User: What surface does this nanobody cover on its target, an (S)-ureidoglycine aminohydrolase cupin domain-containing protein from Actinomycetes?

Target: MSDRLLSPDVLAHDLAPLTTLGDAEVGLWGMEPGVDHDTEADEVFVVLAGRGTVEFEDGEVVDLAPGVAVRLRAGERTTWTVTERLRKVYVAR

Starting nanobody: QVQLVESGGALVQPGGSLRLSCAASGFTSNNIILRWYRQAPGKEREWVAGMNRSGSFTSYEDSVKGRFTISRDDARNTVYLQMNSLKPEDTAVYYCNVFYSGDYWGQGTQVTVSS

Co-folded model of the target and the binder:
Amino acid sequence: MSDRLLSPDVLAHDLAPLTTLGDAEVGLWGMEPGVDHDTEADEVFVVLAGRGTVEFEDGEVVDLAPGVAVRLRAGERTTWTVTERLRKVYVAR
Amino acid sequence: QVQLVESGGALVQPGGSLRLSCAASGFTSNNIILRWYRQAPGKEREWVAGMNRSGSFTSYEDSVKGRFTISRDDARNTVYLQMNSLKPEDTAVYYCNVFYSGDYWGQGTQVTVSS
């Protein structure tokens, strides 16, 4: 079996691990419309679908839309507000 | 300290049902991914099911979809895997996993499906 192809369609699953790269995991994650509060891991993600915002402790707000890439650092407290079903690919450790 | 303890594994007949439990402690974050994996003899560990913290997203490996259900009980800090219509190919050690700044694993619970 080839392990080069991680997924023929990353939007086919809402949540799934895809692979590991060193000690980081590459995977798929999502959130339905709503509001959630999180403490983050060390992560980079790219939005695949959906809309929303993420607000950081210092008041910075980042708009989320397909193609947006965001860097999260371990321990950051965030508030996610999703207005359209959000789907992302992440690299996280 | 993060700890995961699985229970509920048993010997069952084909077509039977089991519910696995995973007692999860030491987590304070809402940004966790709750998962079940399994490892059959002679095979690599494979992902079975996952959910986000709120339960608003669940996802399943194709061979278990429609038969297995992942869920959680926040009050008990427990993750469940309800397994219905069990088949011999579901025989494996089942592992609870939490992804939160790295992977956290339990020691596993054995499920054997045999007549």

Expert: It lies across several strands and nearby loops, where the target's hydrophobic L15, W29 and Y90 are flanked by acidic E25, E32, D38 and E40. All structures and binding outcomes here come from computer prediction, with nothing measured. Numbering runs sequentially along each chain, without an antibody scheme.

User: The first trial is F57H, in the binder's CDR2. What happens?

Expert: Predicted binding is much weaker. F57 lies against the target's D14, L15, G30, M31, E32, R85 and R87, while the variant cannot be placed reliably. Histidine may be too polar for this partly hydrophobic patch.

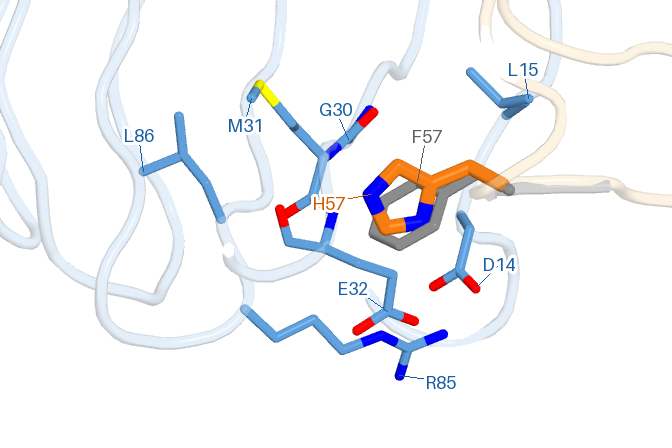
F57H overlaid on the earlier pose near L15, M31 and E32, with the old side chain gray, the new one orange and target residues blue. Throughout, dashed lines are the polar contacts of just the one model drawn; the discussion ignores those that don't recur across predictions.

User: What about S29L, in CDR1?

Expert: It comes out far behind the starting design in the prediction. Serine hydrogen-bonds to the backbone of target T39, which a leucine side chain cannot do. That loss may be why no dependable complex emerges.

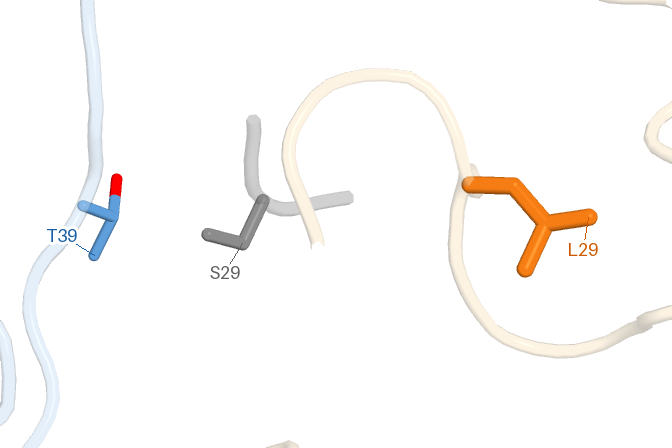
S29L overlaid on the earlier pose beside target T39.

User: And F57I?

Expert: The predicted effect is positive, making this the running best. Isoleucine keeps the contacts with target D14, L15 and G30 through E32, and gives up R85 and R87. A compact aliphatic group seems to fit better than the ring, despite reaching fewer residues.

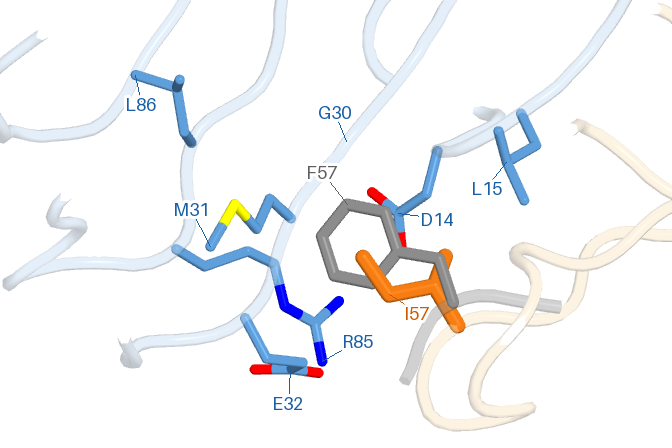
F57I with target D14, L15, M31, E32 and R85.

User: How does S29H with S56N fare?

Expert: The pair is computed to be strongly unfavorable. In the running best, S29 only grazes target T39, and S56 in CDR2 grazes E32. The variant's placement is uncertain, and such light contacts do not explain the loss or show which replacement causes it.

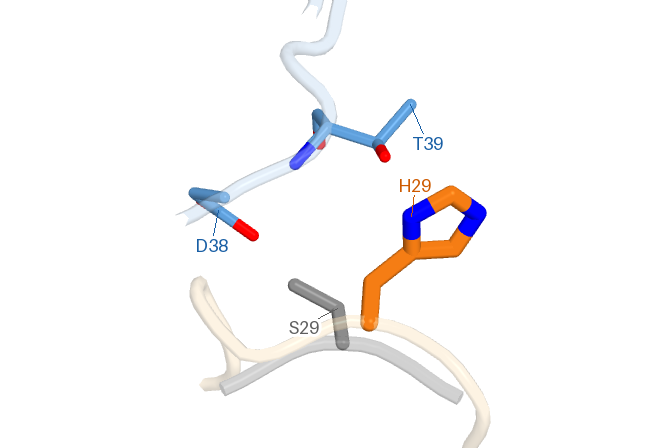
S29H overlaid on the earlier pose near target D38 and T39.

User: What does I33V do in CDR1?

Expert: It makes predicted binding much weaker. I33 nestles among the target's L15, W29 and Y90. Valine is one carbon shorter and may leave that hydrophobic patch underfilled, though there is no trustworthy structure to confirm it.

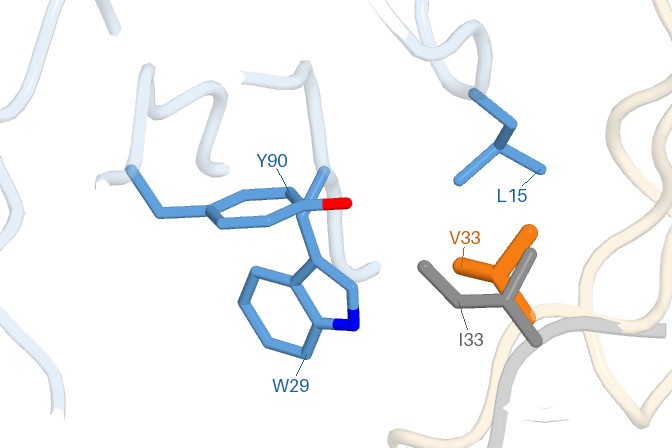
I33V with target L15, W29 and Y90.

User: What about F99R and Y100H together, in CDR3?

Expert: They come out ahead in the prediction, and both join the running best. F99 rests against target E25, Y90 and A92. Arginine gives up Y90 but forms a salt bridge with E25 and a hydrogen bond to the A92 backbone. H100 bonds to the target's T39 backbone, where Y100 has no consistent partner. A positive charge plausibly suits this acidic spot, but the two contributions cannot be separated here.

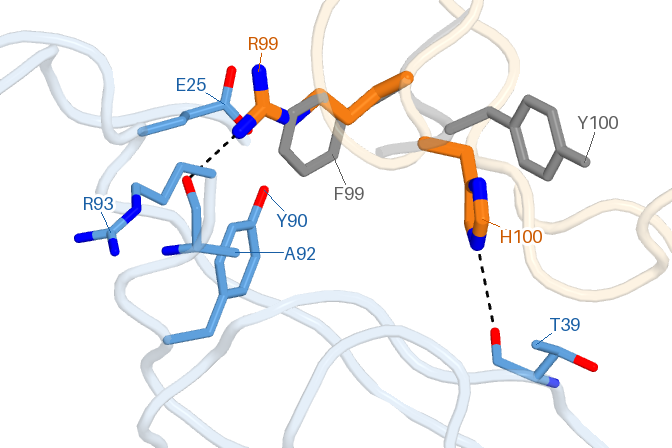
F99R and Y100H with target E25, T39, Y90 and A92.

User: And D103E, further along CDR3?

Expert: The predicted effect is strongly negative. D103 sits near target E25, a like charge. A longer acid might worsen the repulsion, but the variant has no reliable placement to check.

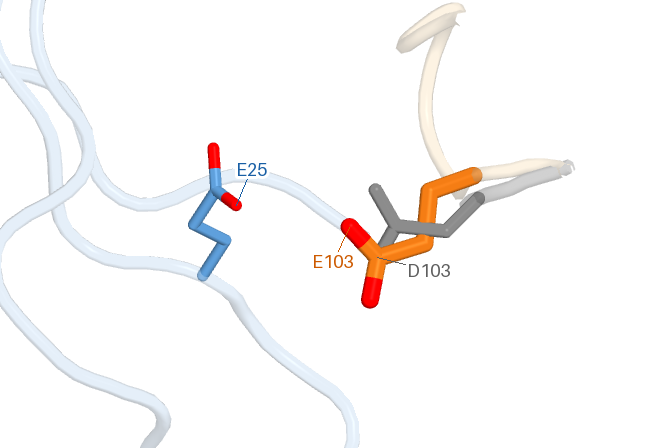
D103E overlaid on the earlier pose near target E25.

User: How does S59F do in CDR2?

Expert: It falls far behind in the prediction. S59 touches target L15 and hydrogen-bonds to its backbone. Phenylalanine removes the hydroxyl and adds considerable bulk, either of which could explain why the complex becomes uncertain.

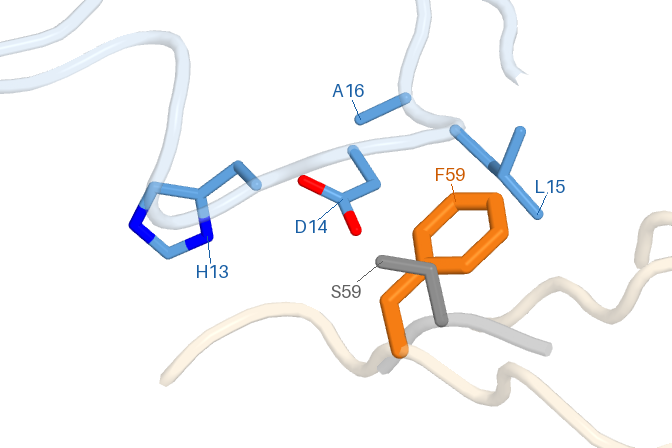
S59F with target H13, D14, L15 and A16.

User: What happens with N31R in CDR1, together with I57F?

Expert: Predicted binding is weaker. Like the asparagine, R31 touches target D38. It adds salt bridges to E40 and E43, but also approaches the positive K88. F57 regains target R85, and the binder's N30 gains a hydrogen bond to D36. The added contacts do not pay off, though undoing the earlier gain at 57 could account for that.

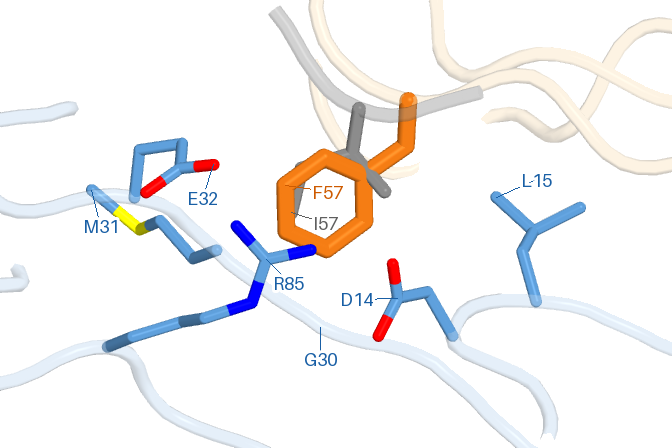
I57F with target D14, L15, M31, E32 and R85.

User: And R35G in CDR1 with R99E?

Expert: That combination is computed to be highly unfavorable, and it yields no dependable structure. Both arginines form salt bridges with target E25. The replacements remove both bridges and bring in another acid, so lost charge pairing is a likely cause, with neither position singled out.

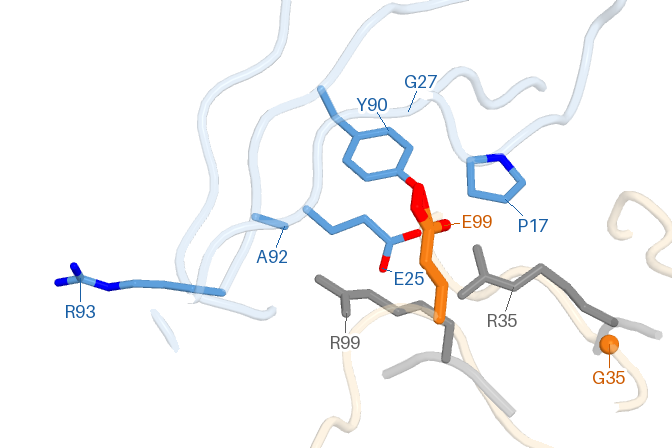
R99E and R35G with target P17, E25, Y90 and A92.

User: What does D103K give?

Expert: Much weaker predicted binding. Lysine might seem a natural partner for target E25, yet this variant cannot be placed reliably either. Since longer side chains of both charges lose, charge alone is no explanation. The short aspartate may help shape CDR3.

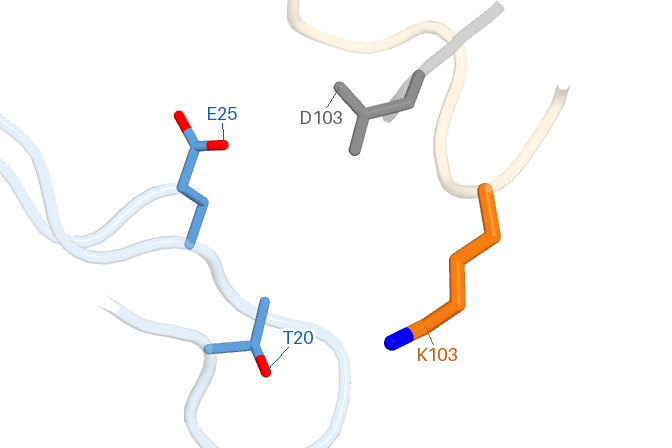
D103K overlaid on the earlier pose near target T20 and E25.

User: How about N31H?

Expert: This replacement is computed to be favorable and enters the running best. N31 touches only target D38, whereas histidine meets W29, D36, D38 and W80 and hydrogen-bonds to both aspartates. The binder's N30 also gains contact with D36, while I33 loses L15. A polar ring seems well matched to a site of tryptophans and acids.

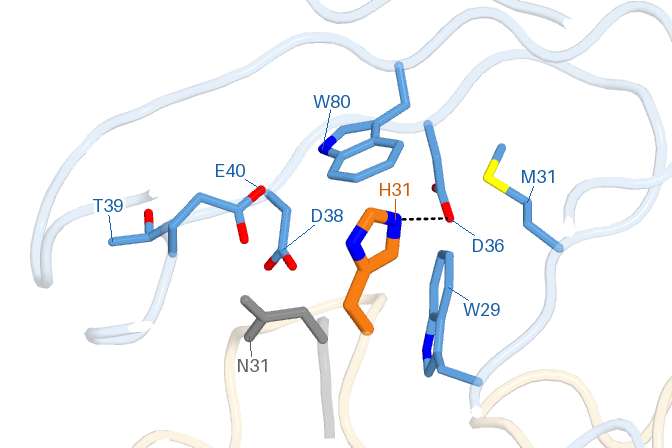
N31H with target W29, D36, D38 and W80.

User: What if H31N is combined with I57F?

Expert: The design lands far behind in the prediction, with no settled binding position. It gives up the histidine's network around target W29 and D38, along with the isoleucine's fit by L15 and M31. Each replacement reverses an earlier gain, so both probably contribute.

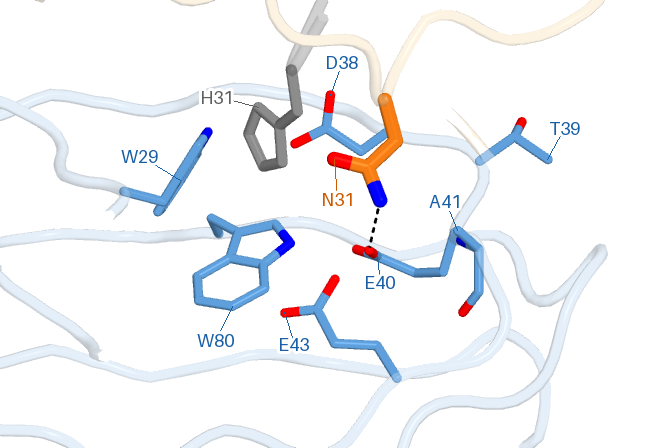
H31N with target W29, D38, E40 and W80.

User: And I33L with H100Y?

Expert: Their predicted effect is negative. Leucine keeps target W29 but trades Y90 for L15, while tyrosine retains the hydrogen bond to the T39 backbone. That bond therefore does not require histidine. The altered packing at 33 is a plausible cause, though this trial does not isolate it.

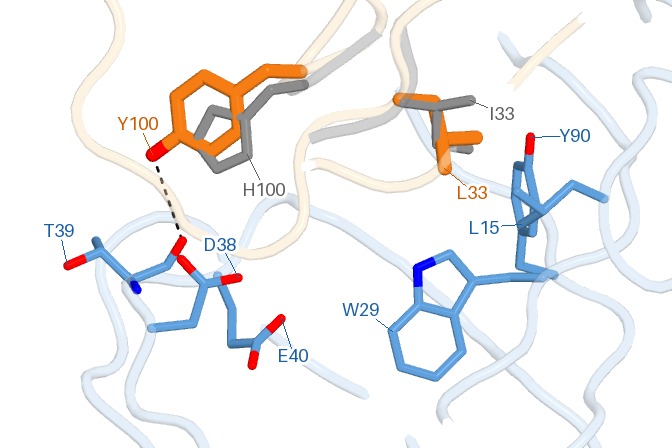
I33L and H100Y with target L15, W29, T39 and Y90.

User: What comes of R99P with S101N, both in CDR3?

Expert: Predicted binding is far weaker, and the arrangement becomes uncertain. Proline cannot reproduce the arginine's bonds to target E25 and A92, and it constrains the loop. Asparagine adds bulk where S101 touches target A41. Either could be responsible.

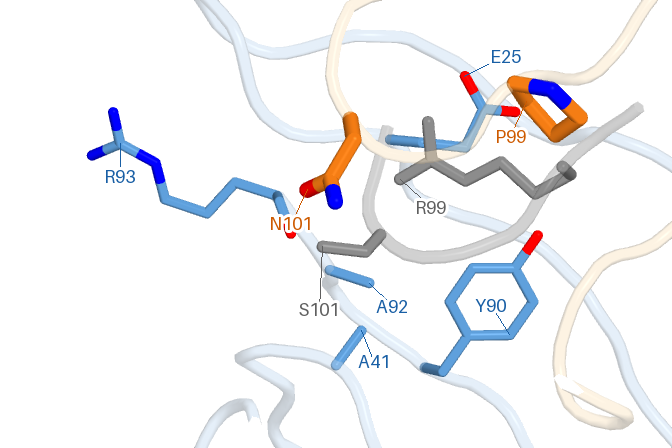
R99P and S101N with target E25, A41 and A92.

User: How about S29N with N52L?

Expert: Predicted binding is essentially unchanged, so the running best stays. N29 keeps the serine's hydrogen bond to target D38 and adds one to the T39 backbone. In CDR2, N52 only brushes target L15, whereas leucine lies against L15 and W29. Meanwhile the binder's I33 trades Y90 for L15, which may offset those additions.

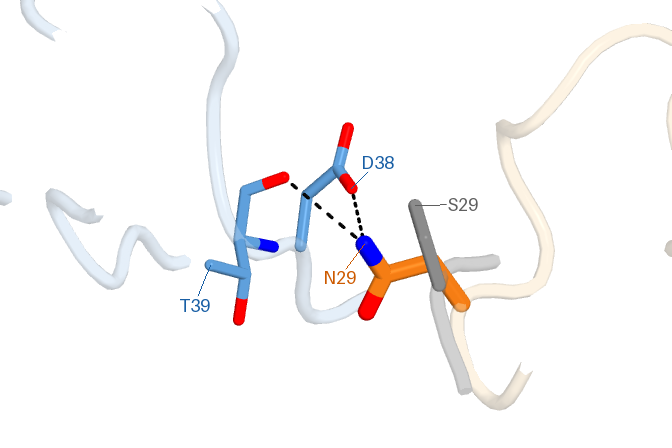
S29N with target D38 and T39.

User: And I57L?

Expert: It comes out ahead in the prediction and becomes the running best. Leucine keeps target D14, M31 and E32, exchanging L15 for G30. The binder's S59 also gains contact with H13 and a hydrogen bond to the D14 backbone. Moving the branch point may let CDR2 settle more closely.

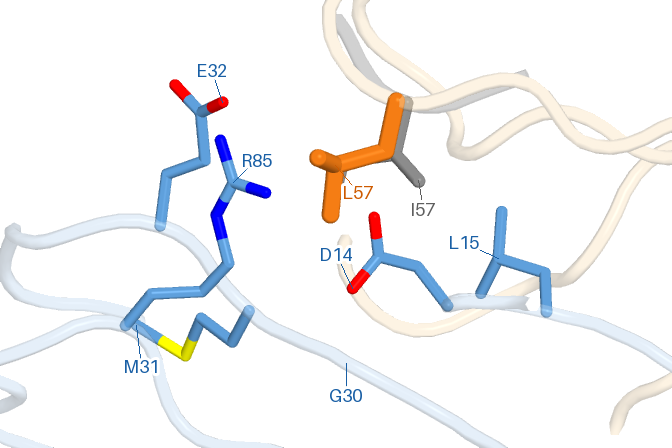
I57L with target D14, L15, G30, M31 and E32.

User: What does H31R do?

Expert: It is computed to be unfavorable. Arginine still touches target W29, D38 and W80 and forms salt bridges with D38 and E40. However, it loses D36 and the backbone hydrogen bond with W29, and it approaches K88. The binder's G102 also loses its backbone bond with target R93. Repulsion and a poorer fit may outweigh the bridges.

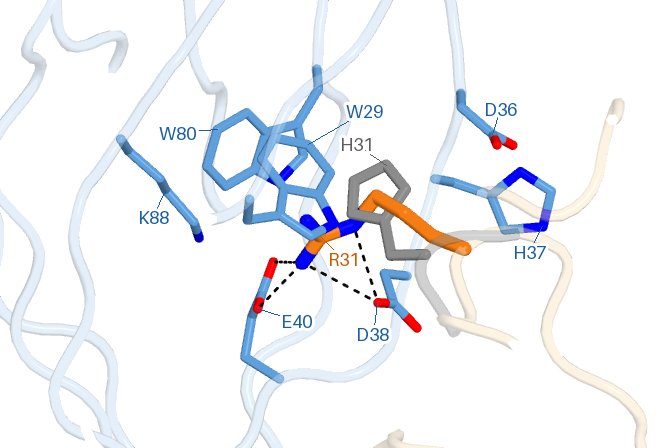
H31R with target W29, D36, D38, E40, W80 and K88.

User: Which design is best overall, and what does this target want from a binder?

Expert: The best carries N31H, F57L, F99R and Y100H, with much stronger predicted binding than the start and a confidently modelled interface.

Final nanobody: QVQLVESGGALVQPGGSLRLSCAASGFTSNHIILRWYRQAPGKEREWVAGMNRSGSLTSYEDSVKGRFTISRDDARNTVYLQMNSLKPEDTAVYYCNVRHSGDYWGQGTQVTVSS

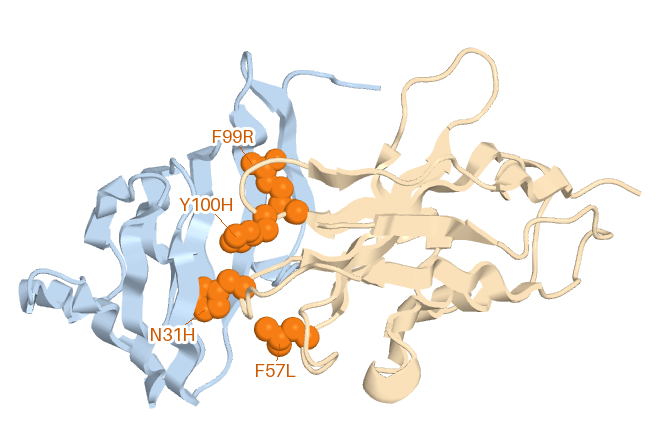
The whole final complex, with the target pale blue, the binder pale orange and side chains that differ from the start as orange spheres.

The predictions favor histidine at binder position 31, among the target's tryptophans and aspartates, and isoleucine at 33, against W29 and Y90. At 57 they favor an aliphatic side chain, leucine most of all, beside M31 and E32. Arginines at 35 and 99 pair with target E25, and H100 reaches the T39 backbone, although their separate contributions remain unresolved. Small polar residues suit 29 and 59, aspartate is preferred at 103, and framework W47 covers target A16 and P17.

The predictions argue against rings at 57, bulky hydrophobic residues at 29 or 59, shortening I33, lengthening D103 and removing the arginines that face E25. They also disfavor arginine at 31, where even this acidic surface appears to prefer a close fit to extra salt bridges.